User: How does this nanobody sit on its target, a YbjN domain-containing protein from Pseudomonadota?

Target: MDSSDFIQVSDLRSLDKAIRKLGIEAIEGVENGVPVLTVTIGRTLFMATIHNQCLKLMYRLRESDQPGGVDFSNKWNMYNFMGTLIPFTDGYAMKHETLVSNGIVAGNLKDTLTCFAQSISKFQNEWFTLTT

Starting nanobody: QVQLAESGGGLVQAGGSLRLSCAASGRAFIIIYQGWFRQAPGKERDFVAGINWDDGDTYYADSVKGRFTITRDNYKNTLYLQMDSLKPEDTAVYYCKGIGQDVPEFESYTVWGQGTLVTVSS

Backbone model:
């Protein structure tokens, strides 16, 4: 797949095909019993799916008995672009969504997935070294 | 469901050395980050050292830089903390912490070991 190719990613099957043609590992996973793709870049795993004509990427970190930090999340969102960090009562979610209703250039799909993985890794580095 | 088990704690004289181990076990899991925290009596749990399993980058608290070394064995799924030039101030329960993920799930989770006691006598 050439990085300048224009591709249609309108559903899970076409997304899976595109991701594999980019040389990125993806396997079927589940979210609440619904099939999604689990994408692996390095040791980073995240969900990818097509919902409402959007490419939706999601990563979750579950922290037992500890809420996600609101101040940490606010600072993260002020200084980082690829991935919005959302604190929950039991950890964090990071998400990124982009419209693909009219397709996407293959290189932009690859860059979106790679940058989201990099944001996850950066978040994990910053979070893991905090004393909580 | 990754489980972490620490070992290697004990009593050692100041200036001595210990090596802690943290073995990871479970079904179909990936370790993303792993590291060590410690808690002295009456104090908060503090970061000691950590490693990113993806790129191998290591991180150390200032109080242990140059004295402690974190390493890993991918074959054994085991993290090590080599502690040299030990001081009485290093006395604490040492906890292994990880960020793990069960394949093919996309949700990461934190996991703690049960701790291993290190006592450094003068």
């Amino acid at each position: 797949m050439d990085s300048s190719d224009f591709i249609q990613v309108s559903d899970l099957r076409s997304l899976d095909k595109a991701i594999r043609k980019l040389g990125i590992e993806a396997i079927e996973g589940v979210e609440n019993g619904v099939p999604v793709l689990t994408v692996t870049i390095g040791r980073t795993l995240f969900m990818a799916t097509i919902h409402n004509q959007c490419l939706k990427l999601m990563y979750r970190l579950r922290e037992s008995d500890q809420p996600g930090g609101v101040d940490f999340s606010n600072k993260w969102n002020m200084y980082n672009f690829m991935g919005t960090l959302i604190p929950f009562t039991d950890g964090y979610a990071m998400k990124h969504e982009t419209l693909v209703s009219n397709g996407i250039v293959a290189g932009n799909l690859k860059d979106t997935l790679t940058c989201f993985a990099q944001s996850i890794s950066k978040f994990q580095n910053e979070w893991f070294t905090l004393t909580t | 469901q990754v489980q972490l088990a620490e070992s290697g704690g004990g009593l050692v004289q100041a200036g001595g050395s210990l090596r802690l181990s943290c073995a990871a076990s479970g079904r179909a899991f990936i370790i993303i980050y792993q590291g060590w925290f410690r808690q002295a009596p009456g104090k908060e749990r503090d970061f000691v050292a950590g490693i990113n399993w993806d790129d191998g980058d290591t991180y150390y608290a200032d109080s242990v830089k140059g004295r402690f070394t974190i390493t890993r064995d991918n074959y054994k799924n085991t993290l090590y903390l080599q502690m040299d030039s030990l001081k009485p101030e290093d006395t604490a329960v040492y906890y292994c912490k990880g960020i793990g993920q069960d394949v093919p799930e996309f949700e990461s989770y934190t996991v703690w070991g049960q701790g291993t006691l290190v006592t450094v006598s003068s």

Advisor: All structures and binding outcomes here come from computation, not experiment. Numbering runs sequentially along each chain. The binder's CDR3 pairs backbones with the target strand at R60 and R62. Binder Y33, F37, F47, K97 and I99 cover the target helix around F128, while CDR1 and CDR2 meet the target's loop residue R43.

User: Binder Y109 grazes target L61 and R62. Does Y109D make the binder stickier?

Advisor: No, it is predicted to be less sticky, and no reliable pose emerges. Such light contacts hardly explain this; perhaps the ring supports CDR3 itself.

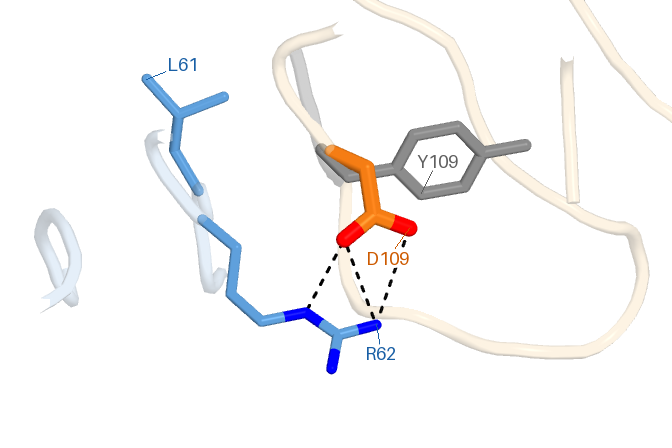
Y109D near target L61 and R62, with the old side chain gray, the new one orange and target residues blue. In every panel, a dashed line is a polar contact in that particular model; a bond that most other predictions lack is treated as absent in the text.

User: Binder I31 hydrogen-bonds through its backbone to target R43. Is I31T likely to make it stickier?

Advisor: Yes, likely stickier, and this becomes the best design so far. The backbone bond stays, while binder Y33 loses its bond to target N125. The contacts leave the gain unexplained.

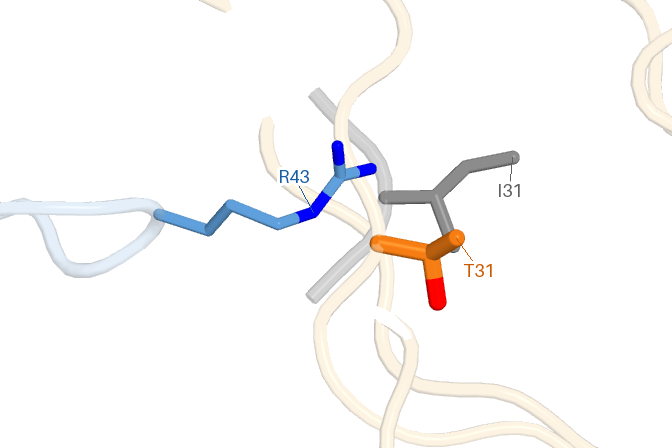
I31T beside target R43.

User: Binder G35, in CDR1, brushes target F128. Hypothetically, would G35D make binding worse or better?

Advisor: Far worse, by prediction, with no dependable pose. There may be no room for a side chain here, especially a charged one.

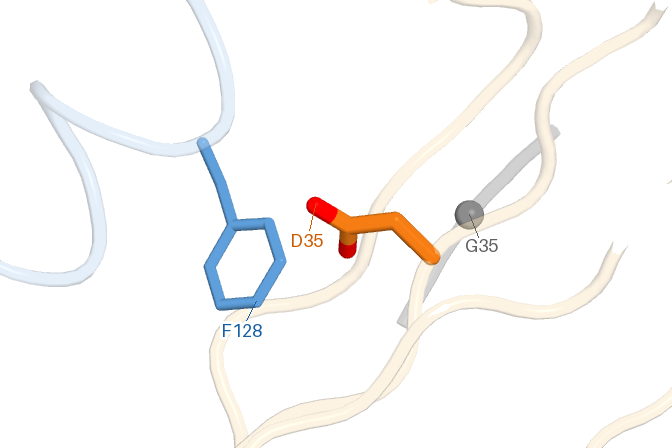
G35D beside target F128.

User: Binder I30 grazes target R43, Y33 bonds to target S121 and lies against the helix, G35 brushes F128, and P104 meets target I27 and T38. Any binding penalty from I30V, Y33W, G35N and P104A together?

Advisor: Yes, a large predicted penalty, and the pose is uncertain. Crowding at binder position 35 would fit the previous round, but no mutation is isolated.

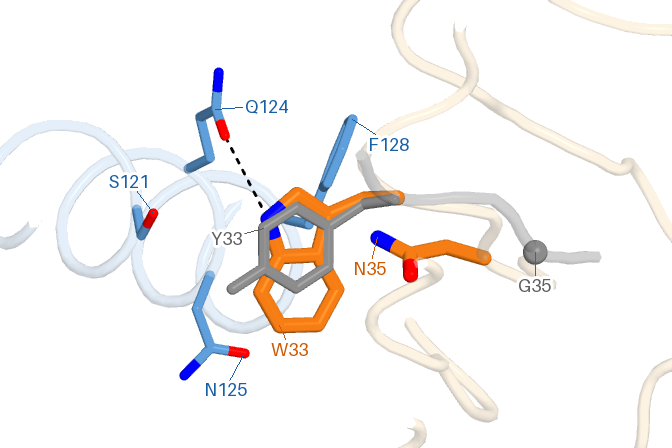
Y33W and G35N near target S121, Q124, N125 and F128.

User: Binder T110 pairs backbones with target R62 and touches E63 and W127. Is T110V a downgrade?

Advisor: No, essentially a lateral move in the predictions, so it is not kept. The similarly shaped valine retains those contacts and adds target L61, suggesting the hydroxyl is dispensable.

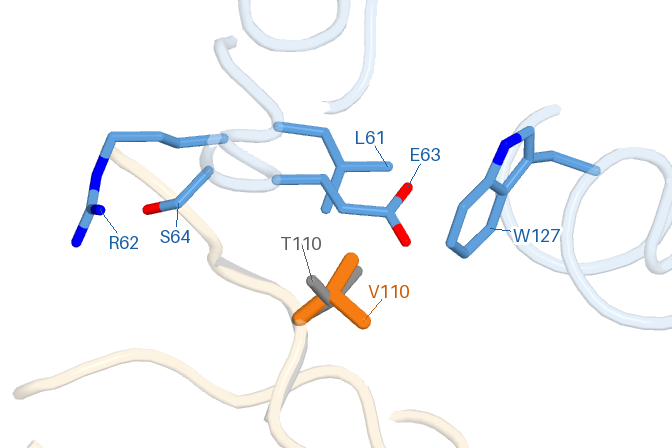
T110V among target L61, R62, E63, S64 and W127.

User: Binder Y33 and I99 lie on the target helix, E107 forms a salt bridge with target R62, and T110 touches E63 and W127. Do you estimate that Y33I, I99L, E107I and T110V together strengthen, weaken or preserve binding?

Advisor: They strengthen it greatly, by this estimate, and all are carried forward. Binder L99 adds target L61 and F128 to Q124 and W127. Binder I33 keeps its helix contacts without hydrogen bonds, and I107 rests against target R60 and R62 without the salt bridge. Better hydrophobic fit is plausible, though no one mutation can claim the credit.

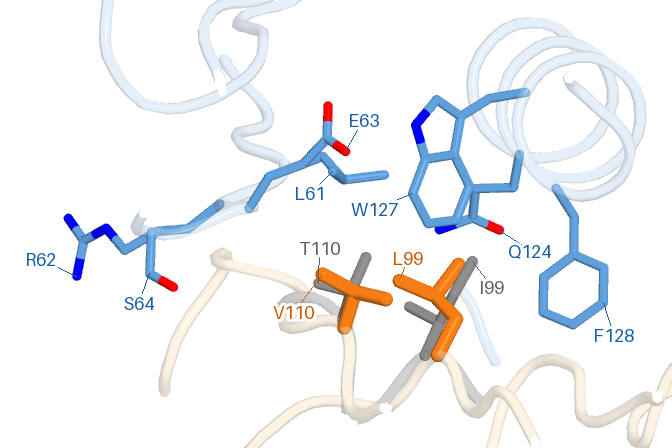
T110V and I99L with target L61, R62, E63, S64, Q124, W127 and F128.

User: Binder F106 lies against target E31, F46, M47, M58 and Y59. Binder G98 skims target F128, E105 skims T38 and L45, and Y109 touches R62. Do G98A, E105G, F106H and Y109F make it stickier?

Advisor: No, about equally sticky as modelled, so they are dropped. Binder H106 touches only target T38 and M47, and P104 loses its contacts. Either this patch is forgiving or the mutations offset one another.

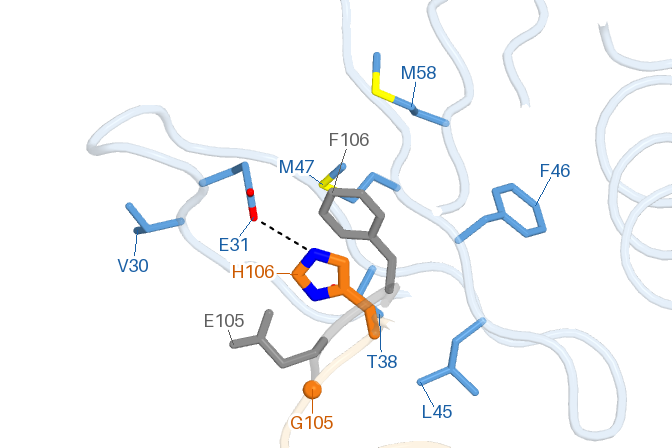
F106H and E105G near target V30, E31, T38, L45, F46, M47 and M58.

User: Binder S108 hydrogen-bonds to target Y59, touches L61, and pairs backbones with R60 and R62. Is S108D likely to make it stickier?

Advisor: No, likely less sticky. Aspartate keeps those bonds and adds one to target Q124, but contacts with target L61, N125, T129 and T131 fade across the interface. Burying a charge here may cost more than the bond repays.

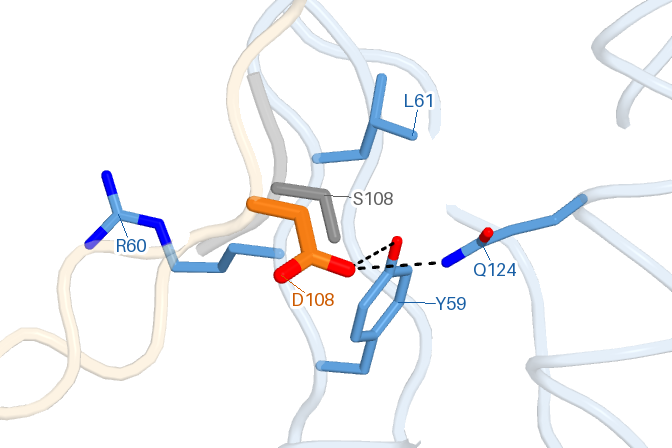
S108D with target Y59, R60, L61 and Q124.

User: Binder D54, in CDR2, rests against target R43. Hypothetically, would D54E be worse or better?

Advisor: Neither, by prediction, and it is set aside. Glutamate reaches target G42 and bonds to the R43 backbone, but at this probably exposed edge, water may compete for such bonds.

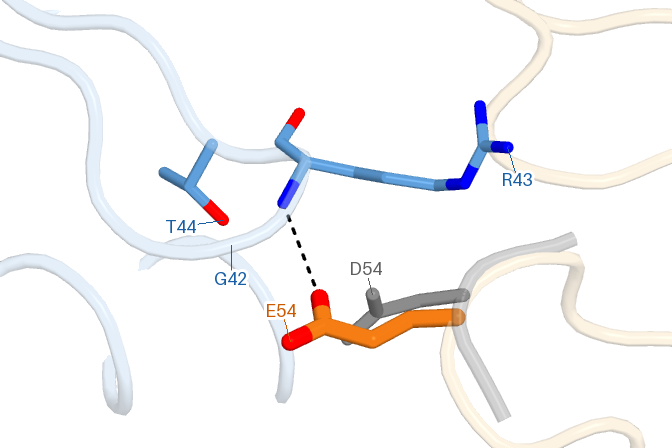
D54E beside target G42, R43 and T44.

User: Binder P104 touches target I27 and bonds through its backbone to T38. Any penalty from P104G?

Advisor: None predicted, and no bonus either, so proline stays. Glycine loses target I27 but keeps the backbone bond, suggesting the ring adds little.

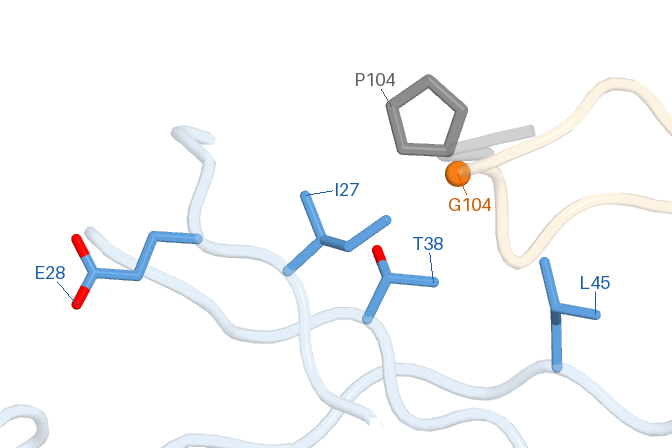
P104G near target I27, E28, T38 and L45.

User: Binder Y59 grazes target N125, G98 skims F128, and I107 and S108 line the target's R60 strand. Are Y59W, G98A, I107W and S108R together a downgrade?

Advisor: Yes, a steep predicted downgrade. Binder R108 loses the bonds to target Y59 and R60, W107 makes only glancing contact, and the framework releases target T131 and T132. Bulk along the strand may disturb the pairing, though the blame cannot be divided.

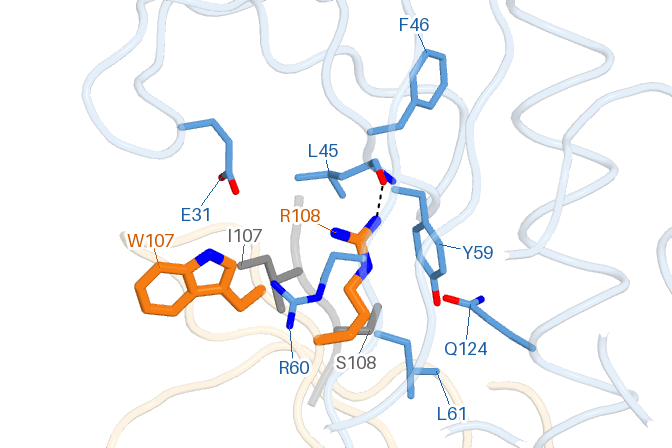
S108R and I107W among target E31, L45, F46, Y59, R60, L61 and Q124.

User: From those same contacts, plus binder V110 against target E63 and W127, what is your estimate for Y59Q, I107D, S108W and V110H?

Advisor: They weaken binding sharply, by this estimate, leaving no trustworthy pose. Crowding at binder position 108 and lost hydrophobic contacts on either side are possible causes.

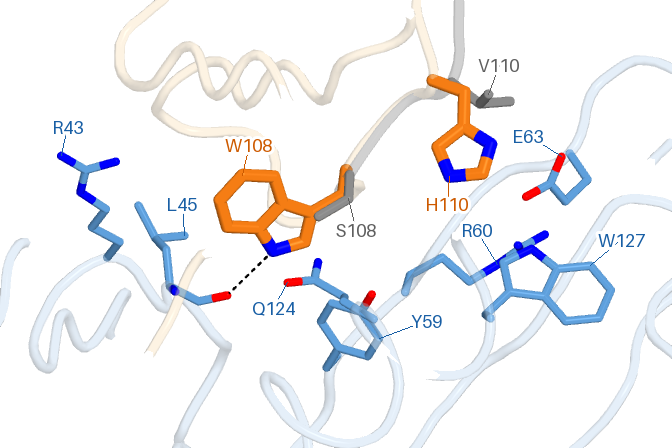
S108W and V110H near target R43, L45, Y59, R60, E63, Q124 and W127.

User: Binder K97, at the base of CDR3, lies against target W127 and F128 and bonds to the F128 backbone. Does K97P make it stickier?

Advisor: No, far less sticky in the prediction, with no settled pose. Proline cannot donate that bond and may distort the binder's strand.

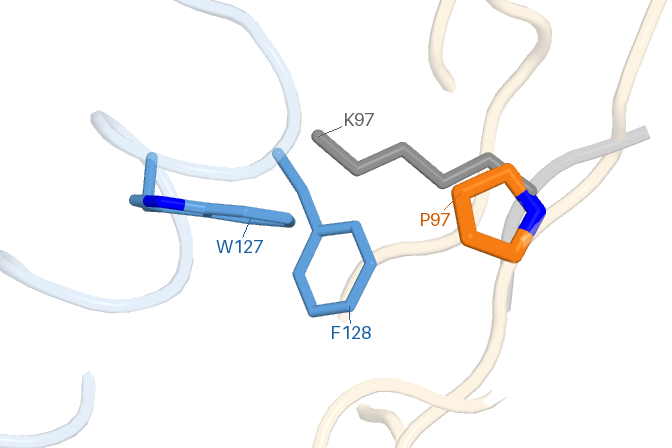
K97P beside target W127 and F128.

User: Binder I30 grazes target R43, K97 holds the helix, P104 meets I27 and T38, and S108 bonds to the strand. Are I30E, K97M, P104S and S108W likely to make it stickier?

Advisor: No, likely far less sticky. The pose shifts. Binder M97 keeps the aromatic contacts but lacks lysine's hydrogen bond. Binder W108 reaches target T44, L45 and Q124, while I33 loses target Q124 and N125. Tryptophan may wedge the binder aside, but it is not isolated.

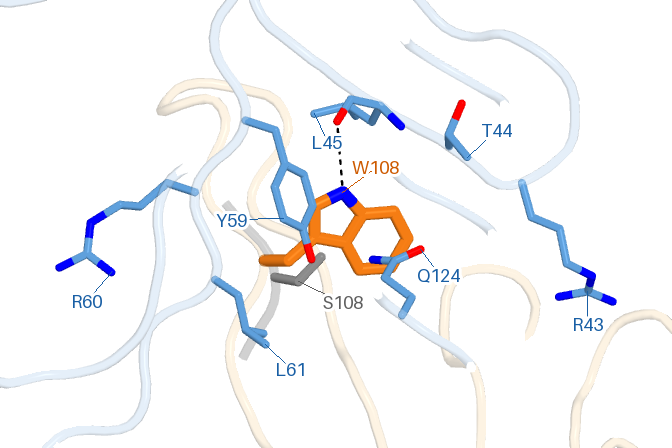
S108W among target R43, T44, L45, Y59, R60, L61 and Q124.

User: Back at binder K97, against target W127 and F128, would K97Q hypothetically be worse or better?

Advisor: Far worse, as computed, without a credible pose. Glutamine can donate hydrogen bonds but is shorter and neutral, so lysine's reach and charge probably matter at this helix end.

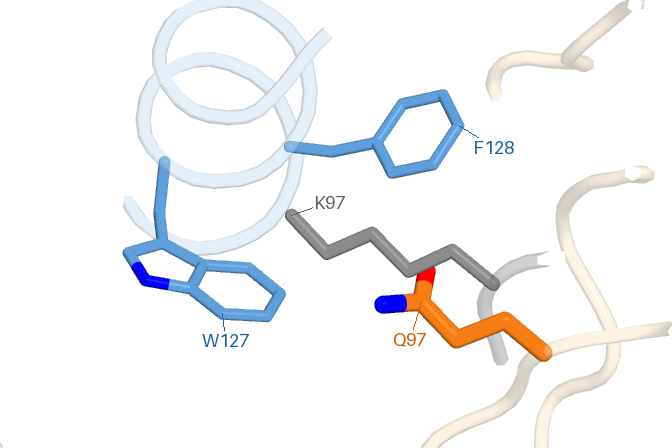
K97Q beside target W127 and F128.

User: Binder I32 touches target Q124, F106 covers the M47 patch, Y109 meets R62, and V110 meets E63 and W127. Any penalty from I32Y, F106W, Y109E and V110Q?

Advisor: Yes, a predicted penalty. Binder W106 covers much the same patch but loses the backbone bond to target R60. Binder Y32 turns to target R43, and I33 loses target Q124 and N125. That weaker helix contact may outweigh a new salt bridge from binder D54 to target R43.

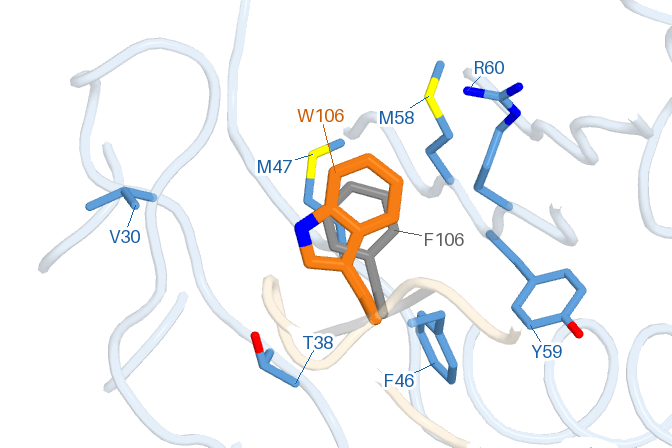
F106W with target V30, T38, F46, M47, M58, Y59 and R60.

User: Binder Q34, in CDR1, only brushes target F128. Is Q34M a downgrade?

Advisor: No, a predicted upgrade, and it is kept. Methionine also just brushes target F128, but binder I32 and N52 now engage target R43, while T31 loses its bond there and N52 its bond to target N125. The benefit may be indirect, through better packing inside the nanobody.

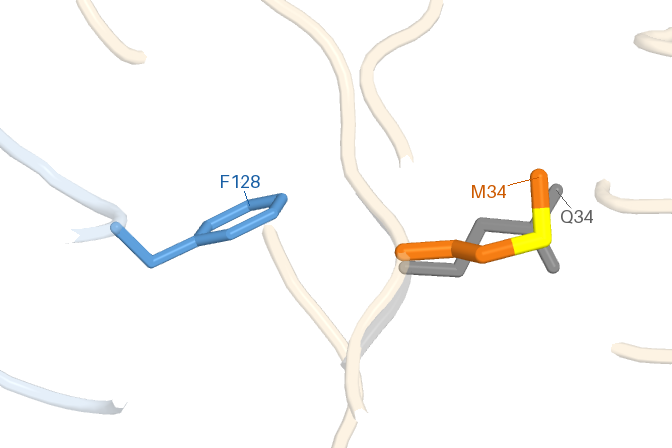
Q34M near target F128.

User: Binder L99 nestles among target L61, Q124, W127 and F128. What is your estimate for L99S?

Advisor: It weakens binding greatly, by this estimate. Serine makes only a hydrogen bond to target Q124, probably leaving a hydrophobic hollow unfilled, which new polar contacts elsewhere do not offset.

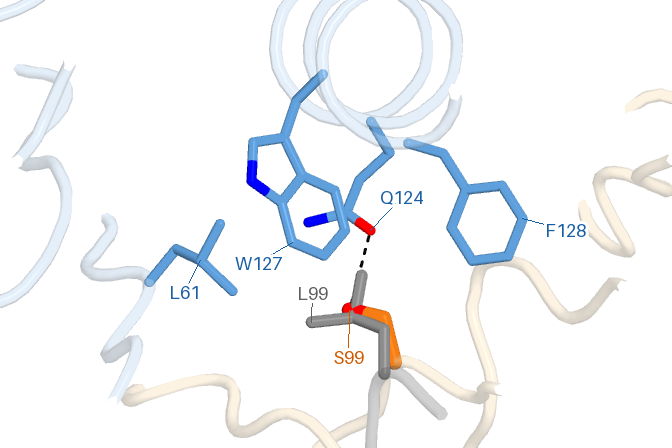
L99S among target L61, Q124, W127 and F128.

User: Which design comes out best, and what does this target want?

Advisor: The best carries I31T, Y33I, Q34M, I99L, E107I and T110V. It is predicted to bind far better than the start, with a confidently modelled interface.

Final nanobody: QVQLAESGGGLVQAGGSLRLSCAASGRAFITIIMGWFRQAPGKERDFVAGINWDDGDTYYADSVKGRFTITRDNYKNTLYLQMDSLKPEDTAVYYCKGLGQDVPEFISYVVWGQGTLVTVSS

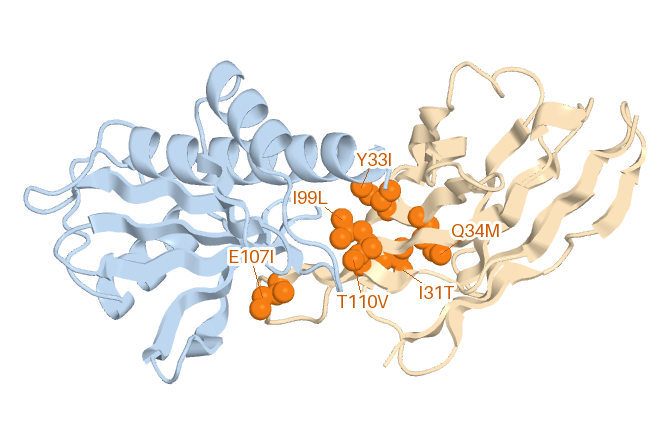
The final complex, with the target pale blue, the binder pale orange and side chains changed from the start as orange spheres.

The predictions favor hydrophobic cover for the target helix around W127 and F128: leucine at binder position 99, supported by I33, F37 and F47, with lysine at 97 bonding to the target backbone. Along the target's R60 and R62 strand, they favor backbone pairing and a small, neutral serine at binder 108, flanked by I107 and V110. Away from the main contacts, they prefer threonine at binder 31 and methionine at 34, while 54 and 104 tolerate the replacements tried.

They disfavor replacing binder G35 or K97, a small polar residue at 99, charge or bulk at 108, and an acid at 109, though some of that evidence comes from combined mutations. Extra hydrogen bonds alone are not expected to help when the helix loses its cover.